The target was a bacterial DUF4325 domain-containing protein.

Target sequence: MGKIVNIDFKKLGGPTYIGRDKGEAAREKLRLDELEGAGVLDRVFVDIPPETYNINSSFFLGLFGKSIRNAGSKDKFLSLFEFRTHGKTYQVINRSIERALVANKELGLR

Starting minibinder: GREALLRELERGIAEIERLLRGATPEQRRVFLPWLRHVARHAEALRASGSDDPAERRAIQDELDDAEFQVRLYASN

Folding the sequences together gives this model.
């Protein structure tokens, strides 16, 4: 029916994930705009290894910000994107999702 | 305004540097490049004379993010 996609952070170049341009490049490489726009995604699993440090909000927003804004809520975003990681990294991810929901810059709104 | 933001950025960067003095060598290796990135962004703002509120908000958010993560990971 639909596609299941796996995003493995180890394959995105790590261990340092800094910069909006790099997050946007990762989004393009993964073709997330195309896949989400086609409506073919059932679930996206995001694997972040436990030794990961330093996923800054700009990188996260470059990669997932558009998906979060399109979903419109944290719960709806997480119904499609399942993050598989550990407690400290969850705190970073939750903070970054909340920031994306209030940031209007990705949508061009002022 | 702009001068207040730059002062707050300098204070925040100094606080993160203080926190990293107690961190492990690996934590310093991970976080110092990020701190240098934030410092460069702040210096570019100073040099340009820009007063764009979106740019100011972005830099402040980046500093807040860096401080949050350094406290989270390097608080041992």
């Amino acid at each position: 029916m639909g596609k299941i996609v796996n995003i493995d952070f180890k394959k995105l170049g790590g261990p340092t994930y800094i910069g909006r341009d790099k997050g946007e490049a990762a989004r393009e490489k993964l073709r997330l705009d195309e896949l989400e726009g086609a409506g073919v995604l059932d679930r996206v699993f995001v694997d972040i290894p436990p030794e990961t440090y330093n996923i800054n909000s700009s990188f996260f927003l470059g990669l997932f910000g558009k998906s979060i804004r399109n979903a419109g809520s944290k719960d709806k975003f997480l119904s499609l994107f399942e993050f598989r990681t550990h407690g400290k990294t969850y705190q970073v991810i939750n903070r970054s999702i909340e920031r994306a929901l209030v940031a209007n810059k990705e949508l061009g709104l002022r | 305004g702009r001068e207040a933001l730059l002062r707050e950025l300098e204070r925040g960067i100094a606080e993160i540097e203080r926190l990293l003095r107690g961190a492990t060598p690996e934590q310093r290796r991970v976080f110092l490049p990020w701190l240098r990135h934030v410092a460069r962004h702040a210096e570019a703002l100073r040099a340009s004379g820009s007063d764009d509120p979106a740019e100011r908000r972005a830099i402040q958010d980046e500093l807040d993010d860096a401080e949050f993560q350094v406290r989270l990971y390097a608080s041992n």

All structures and binding effects described here were predicted by computation, and none was measured.

Design 1 introduced D65->V and L72->K into the starting binder, the first template. Predicted affinity fell sharply, and no reliable complex emerged. On binder helix 3, D65 had hydrogen-bonded to target S57 and formed a salt bridge with R95, neither possible for valine's side chain. L72 had rested against target K88 and Q91, where a lysine might meet charge repulsion.

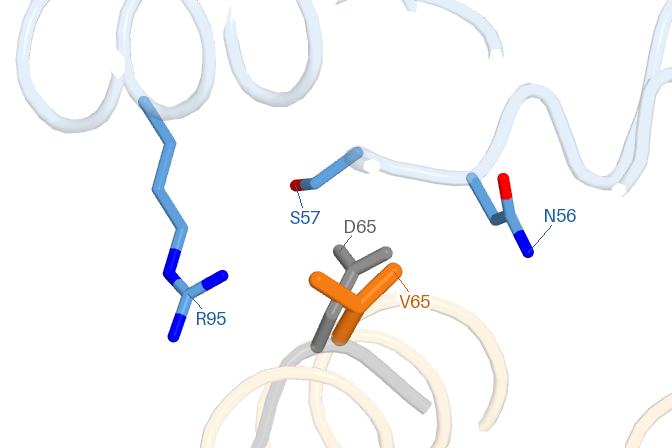
D65->V overlaid on the template's pose near target N56, S57 and R95, with the old side chain gray, the new one orange and target residues blue. Only one of the repeated predictions is pictured each time, with dashes for its possible hydrogen bonds; some don't hold up in repeat predictions, and the text doesn't count them.

With E26->Q, D64->G and F68->L in design 2, modelled association deteriorated greatly, leaving the pose uncertain. Binder E26 and D64 had only grazed the target, but F68 had lain across its Q91, V92 and R95. Leucine may have covered too little of that patch, and glycine may have loosened helix 3.

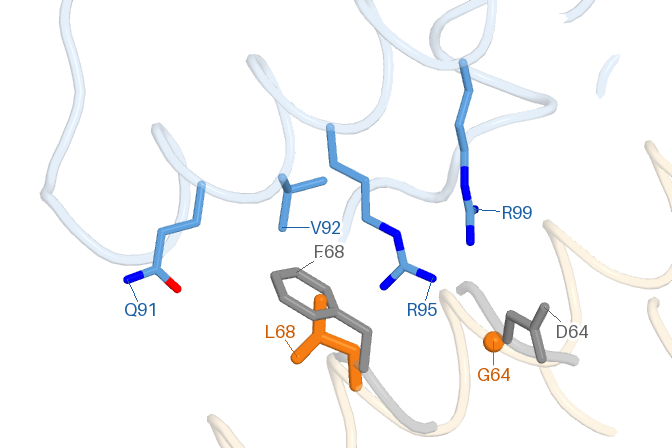
F68->L and D64->G near target Q91, V92, R95 and R99.

Design 3 tested E26->I and L72->I: predicted binding worsened. No dependable pose was found. Isoleucine branches closer to the backbone than leucine, which might have disturbed binder position 72's packing on target K88 and Q91.

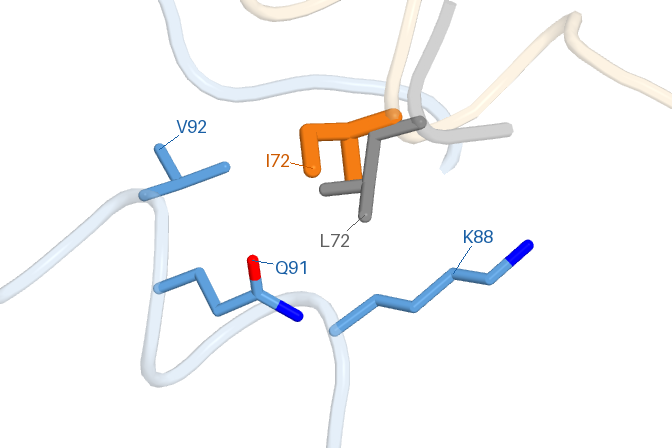
L72->I near target K88, Q91 and V92.

H37->I and L72->W likely made design 4 a much looser binder, with no settled placement. Binder H37, on helix 2, had only brushed target I18, so crowding by tryptophan in L72's place was a plausible cause.

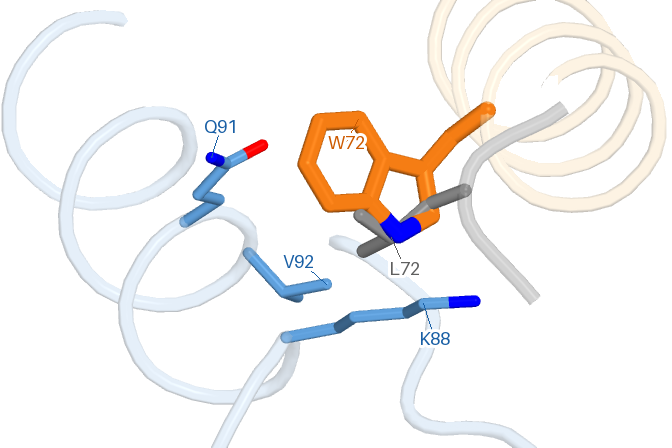
L72->W near target K88, Q91 and V92.

I judged D61->W with F68->M, design 5, a predicted loser for binding. Its pose was unresolved. The mutations removed binder D61's salt bridge to target R99 and F68's flat ring, and either loss could have mattered.

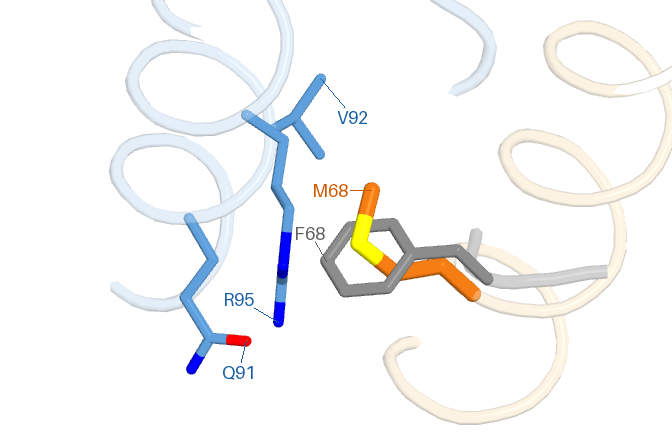
F68->M near target Q91, V92 and R95.

Following Q69->R and Y73->A in design 6, computed affinity dropped steeply, without a credible complex. Binder Q69 had hydrogen-bonded to the backbone of target I55. Y73 had packed against target Y53, K88 and V92 and hydrogen-bonded to T89, a reach alanine could not match.

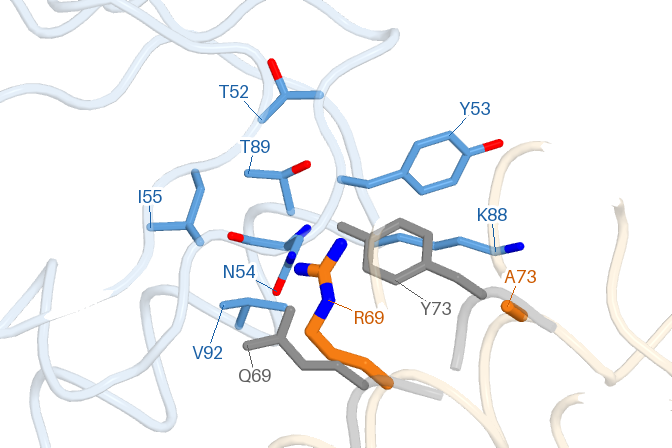
Q69->R and Y73->A overlaid on the template's pose near target T52, Y53, N54, I55, K88, T89 and V92.

With P33->I and F68->W in design 7, modelled association improved. Binder I33 reached target T16, where proline had made no lasting contact, and W68 covered Q91, V92 and R95 as phenylalanine had. The broader ring, or removing proline from helix 2, may have helped. This became the template.

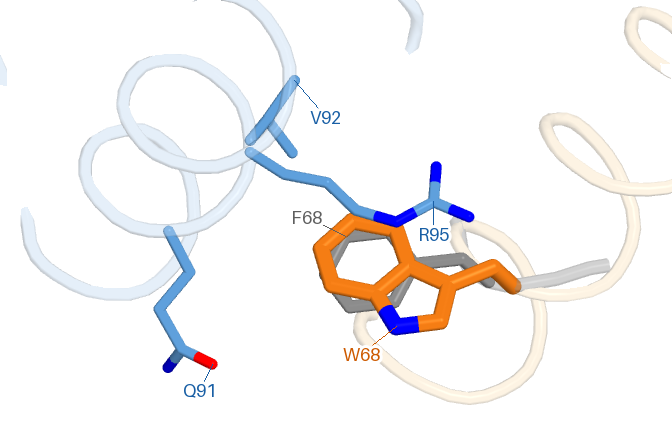
F68->W near target Q91, V92 and R95.

Design 8 tested E62->D alone: predicted binding improved. The binder's shorter acid hydrogen-bonded to target N56 instead of S58, and binder V30 gained a backbone hydrogen bond to target N54. Aspartate may have let the binder sit more snugly against this polar stretch. The mutation was carried forward.

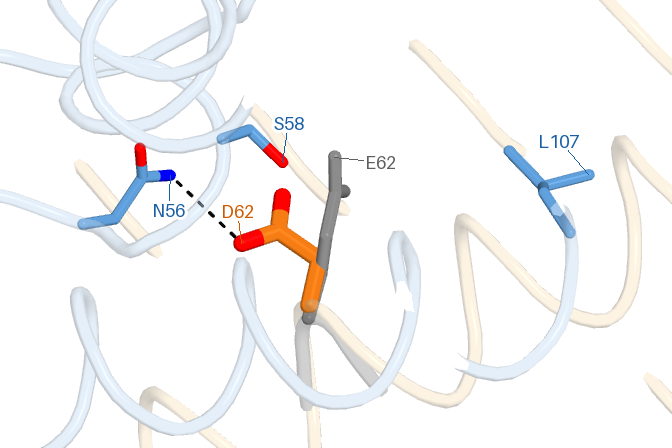
E62->D near target N56, S58 and L107.

I33->L, L72->I and Y73->N likely made design 9 far looser than the template. Binder L33 reached target P15, but I72 kept only the backbone hydrogen bond to K88. N73 bonded to target Y53's backbone while giving up tyrosine's contacts with K88, V92 and T89. Binder E26 and V30 also left Y53, suggesting that lost packing outweighed the gains.

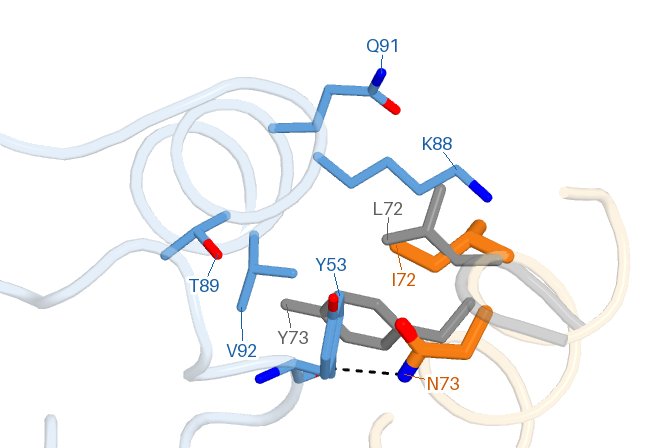
Y73->N and L72->I near target Y53, K88, T89, Q91 and V92.

I rated L32->G, I33->A and W68->F, design 10, a predicted loser. The binder's smaller ring held target V92 and R95 but lost Q91, while binder E26 and V30 slipped off target Y53. This supported tryptophan at 68, although glycine could also have weakened helix 2.

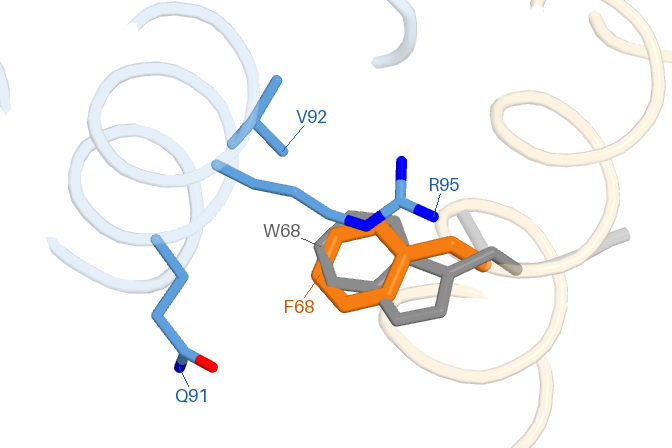
W68->F near target Q91, V92 and R95.

After R29->E, F31->Q and D61->N in design 11, predicted affinity decreased greatly. Binder N61 hydrogen-bonded to target R99, which D61 had only skimmed in this template. E29 made no lasting contact, and Q31 barely reached target N54. Binder E26 lost target Y53 and L72 lost Q91, but the contacts did not clearly explain so large a drop.

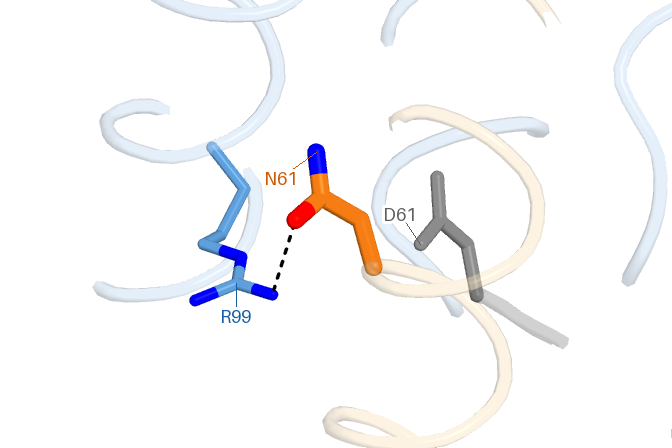
D61->N near target R99.

With Q27->K and Y73->W in design 12, modelled association seemed to hold. Binder K27 and W73 both gained target Y53, but E26 lost it, and position 73 gave up target V92 and the T89 hydrogen bond. The trades may have cancelled, and the template stayed unchanged.

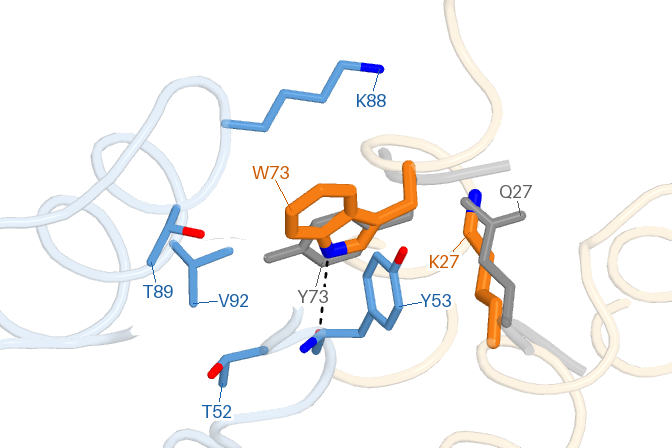
Y73->W and Q27->K near target T52, Y53, K88, T89 and V92.

Design 13 combined W34->M, R57->L and Y73->W: predicted binding improved. Binder M34 kept tryptophan's contacts with target I18, N54 and N56, and L57 found a hydrophobic partner in target L107. W73 now spread over target E51, T52, Y53, K88 and T89. Given design 12, any benefit from W73 probably depended on its accompanying mutations. All three entered the template.

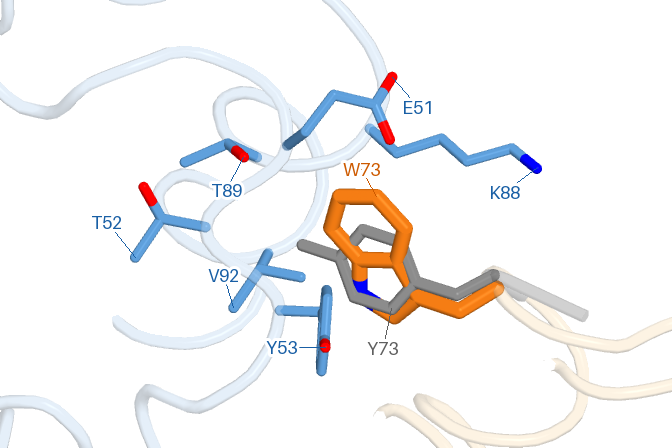
Y73->W near target E51, T52, Y53, K88, T89 and V92.

Q27->E, L57->Y and D65->Q likely made design 14 a far weaker binder, with no trustworthy pose. Binder Q27 had contacted target Y53, L57 had met L107, and D65 had linked S57 and R95. Glutamine may have been too long at 65, though all three sites changed together.

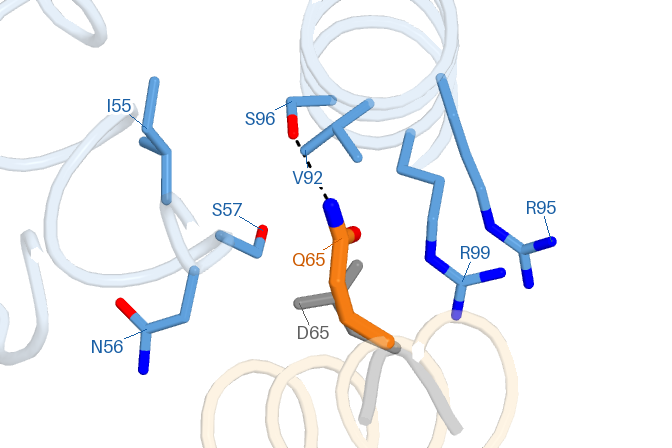
D65->Q near target I55, N56, S57, V92, R95, S96 and R99.

I called E26->V, I33->V and H37->S, design 15, a loser for predicted binding. The binder's valines packed on target Y53 and I18, respectively, but serine barely reached I18, whereas histidine had covered I18 and G19 in this template. That loss may have been costly. Binder D65's salt bridge to target R95 also disappeared.

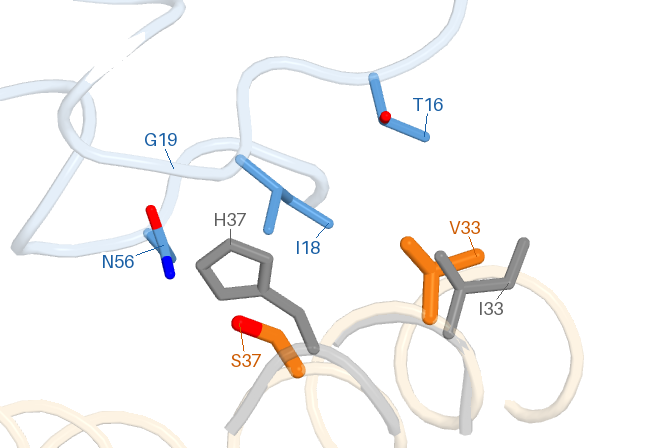
H37->S and I33->V near target T16, I18, G19 and N56.

Following H37->R, D62->M and D65->N in design 16, computed affinity fell heavily and the binder's placement became uncertain. Methionine could not reproduce binder D62's hydrogen bonds to target S58. Removing two acids while adding arginine may also have been unfavorable near target R95 and R99.

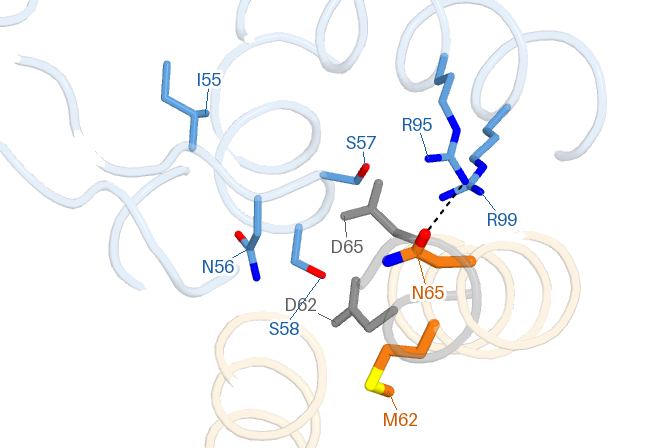
D65->N and D62->M near target I55, N56, S57, S58, R95 and R99.

With A54->L, Q69->L and W73->Y in design 17, modelled association deteriorated markedly. Binder L54 only grazed the target. L69 packed on target N56 and V92 but lost the hydrogen bond to I55's backbone, and Y73 retained only K88. Helix 2 also rearranged its contacts. Losing both a polar anchor and broad ring packing probably hurt.

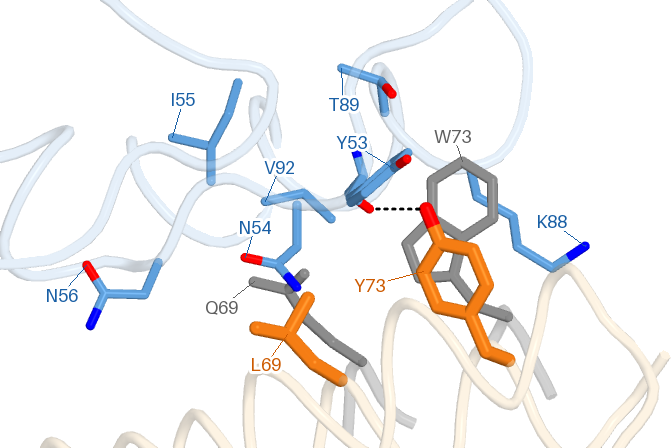
W73->Y and Q69->L near target Y53, N54, I55, N56, K88, T89 and V92.

Design 18 tested L5->F, A23->L and D65->T: predicted binding improved, and it became the template. Binder F5 and L23 made no lasting target contact. T65 still packed on target S57 but lost aspartate's hydrogen bond and its salt bridge to R95, so that bridge appeared dispensable. Binder D61 gained a hydrogen bond to target S57, F31 gained N54 and I33 gained T16, while W73 lost E51 and T89. No single mutation could be credited.

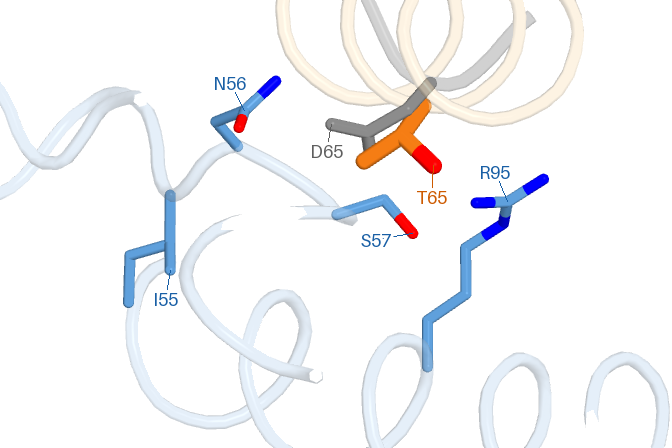
D65->T near target I55, N56, S57 and R95.

Design 18 was the best overall, with a confidently modelled interface and far better predicted binding than the start. It carried L5->F, A23->L, P33->I, W34->M, R57->L, E62->D, D65->T, F68->W and Y73->W.

Final sequence: GREAFLRELERGIAEIERLLRGLTPEQRRVFLIMLRHVARHAEALRASGSDDPAERLAIQDDLDTAEWQVRLWASN

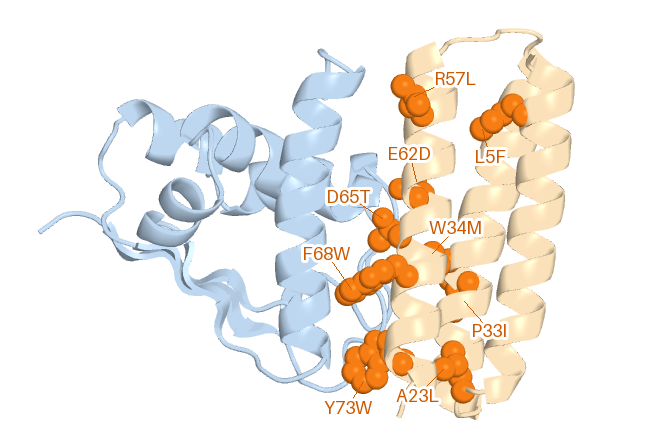
The whole final complex, with the target pale blue, the binder pale orange and side chains differing from the start as orange spheres.

The predictions favored large aromatics on binder helix 3: W68 over target Q91, V92 and R95, and W73 against Y53 and K88. Between them, they favored keeping binder Q69, bonded to target I55's backbone, and L72, against K88 and Q91. The target's polar stretch suited short polar side chains: binder D61 at S57 and R99, D62 at N56 and S58, and T65 at S57. On helix 2, binder V30, F31, I33, M34 and H37 supplied mostly hydrophobic packing across target T16, I18, Y53 and N54.

The predictions disfavored designs that shrank the rings at binder positions 68 or 73, replaced H37, Q69 or L72, removed the acids at 61 or 62, or put valine, glutamine or asparagine at 65. Only E62->D was tested alone, so the other preferences remained inferences from combined mutations.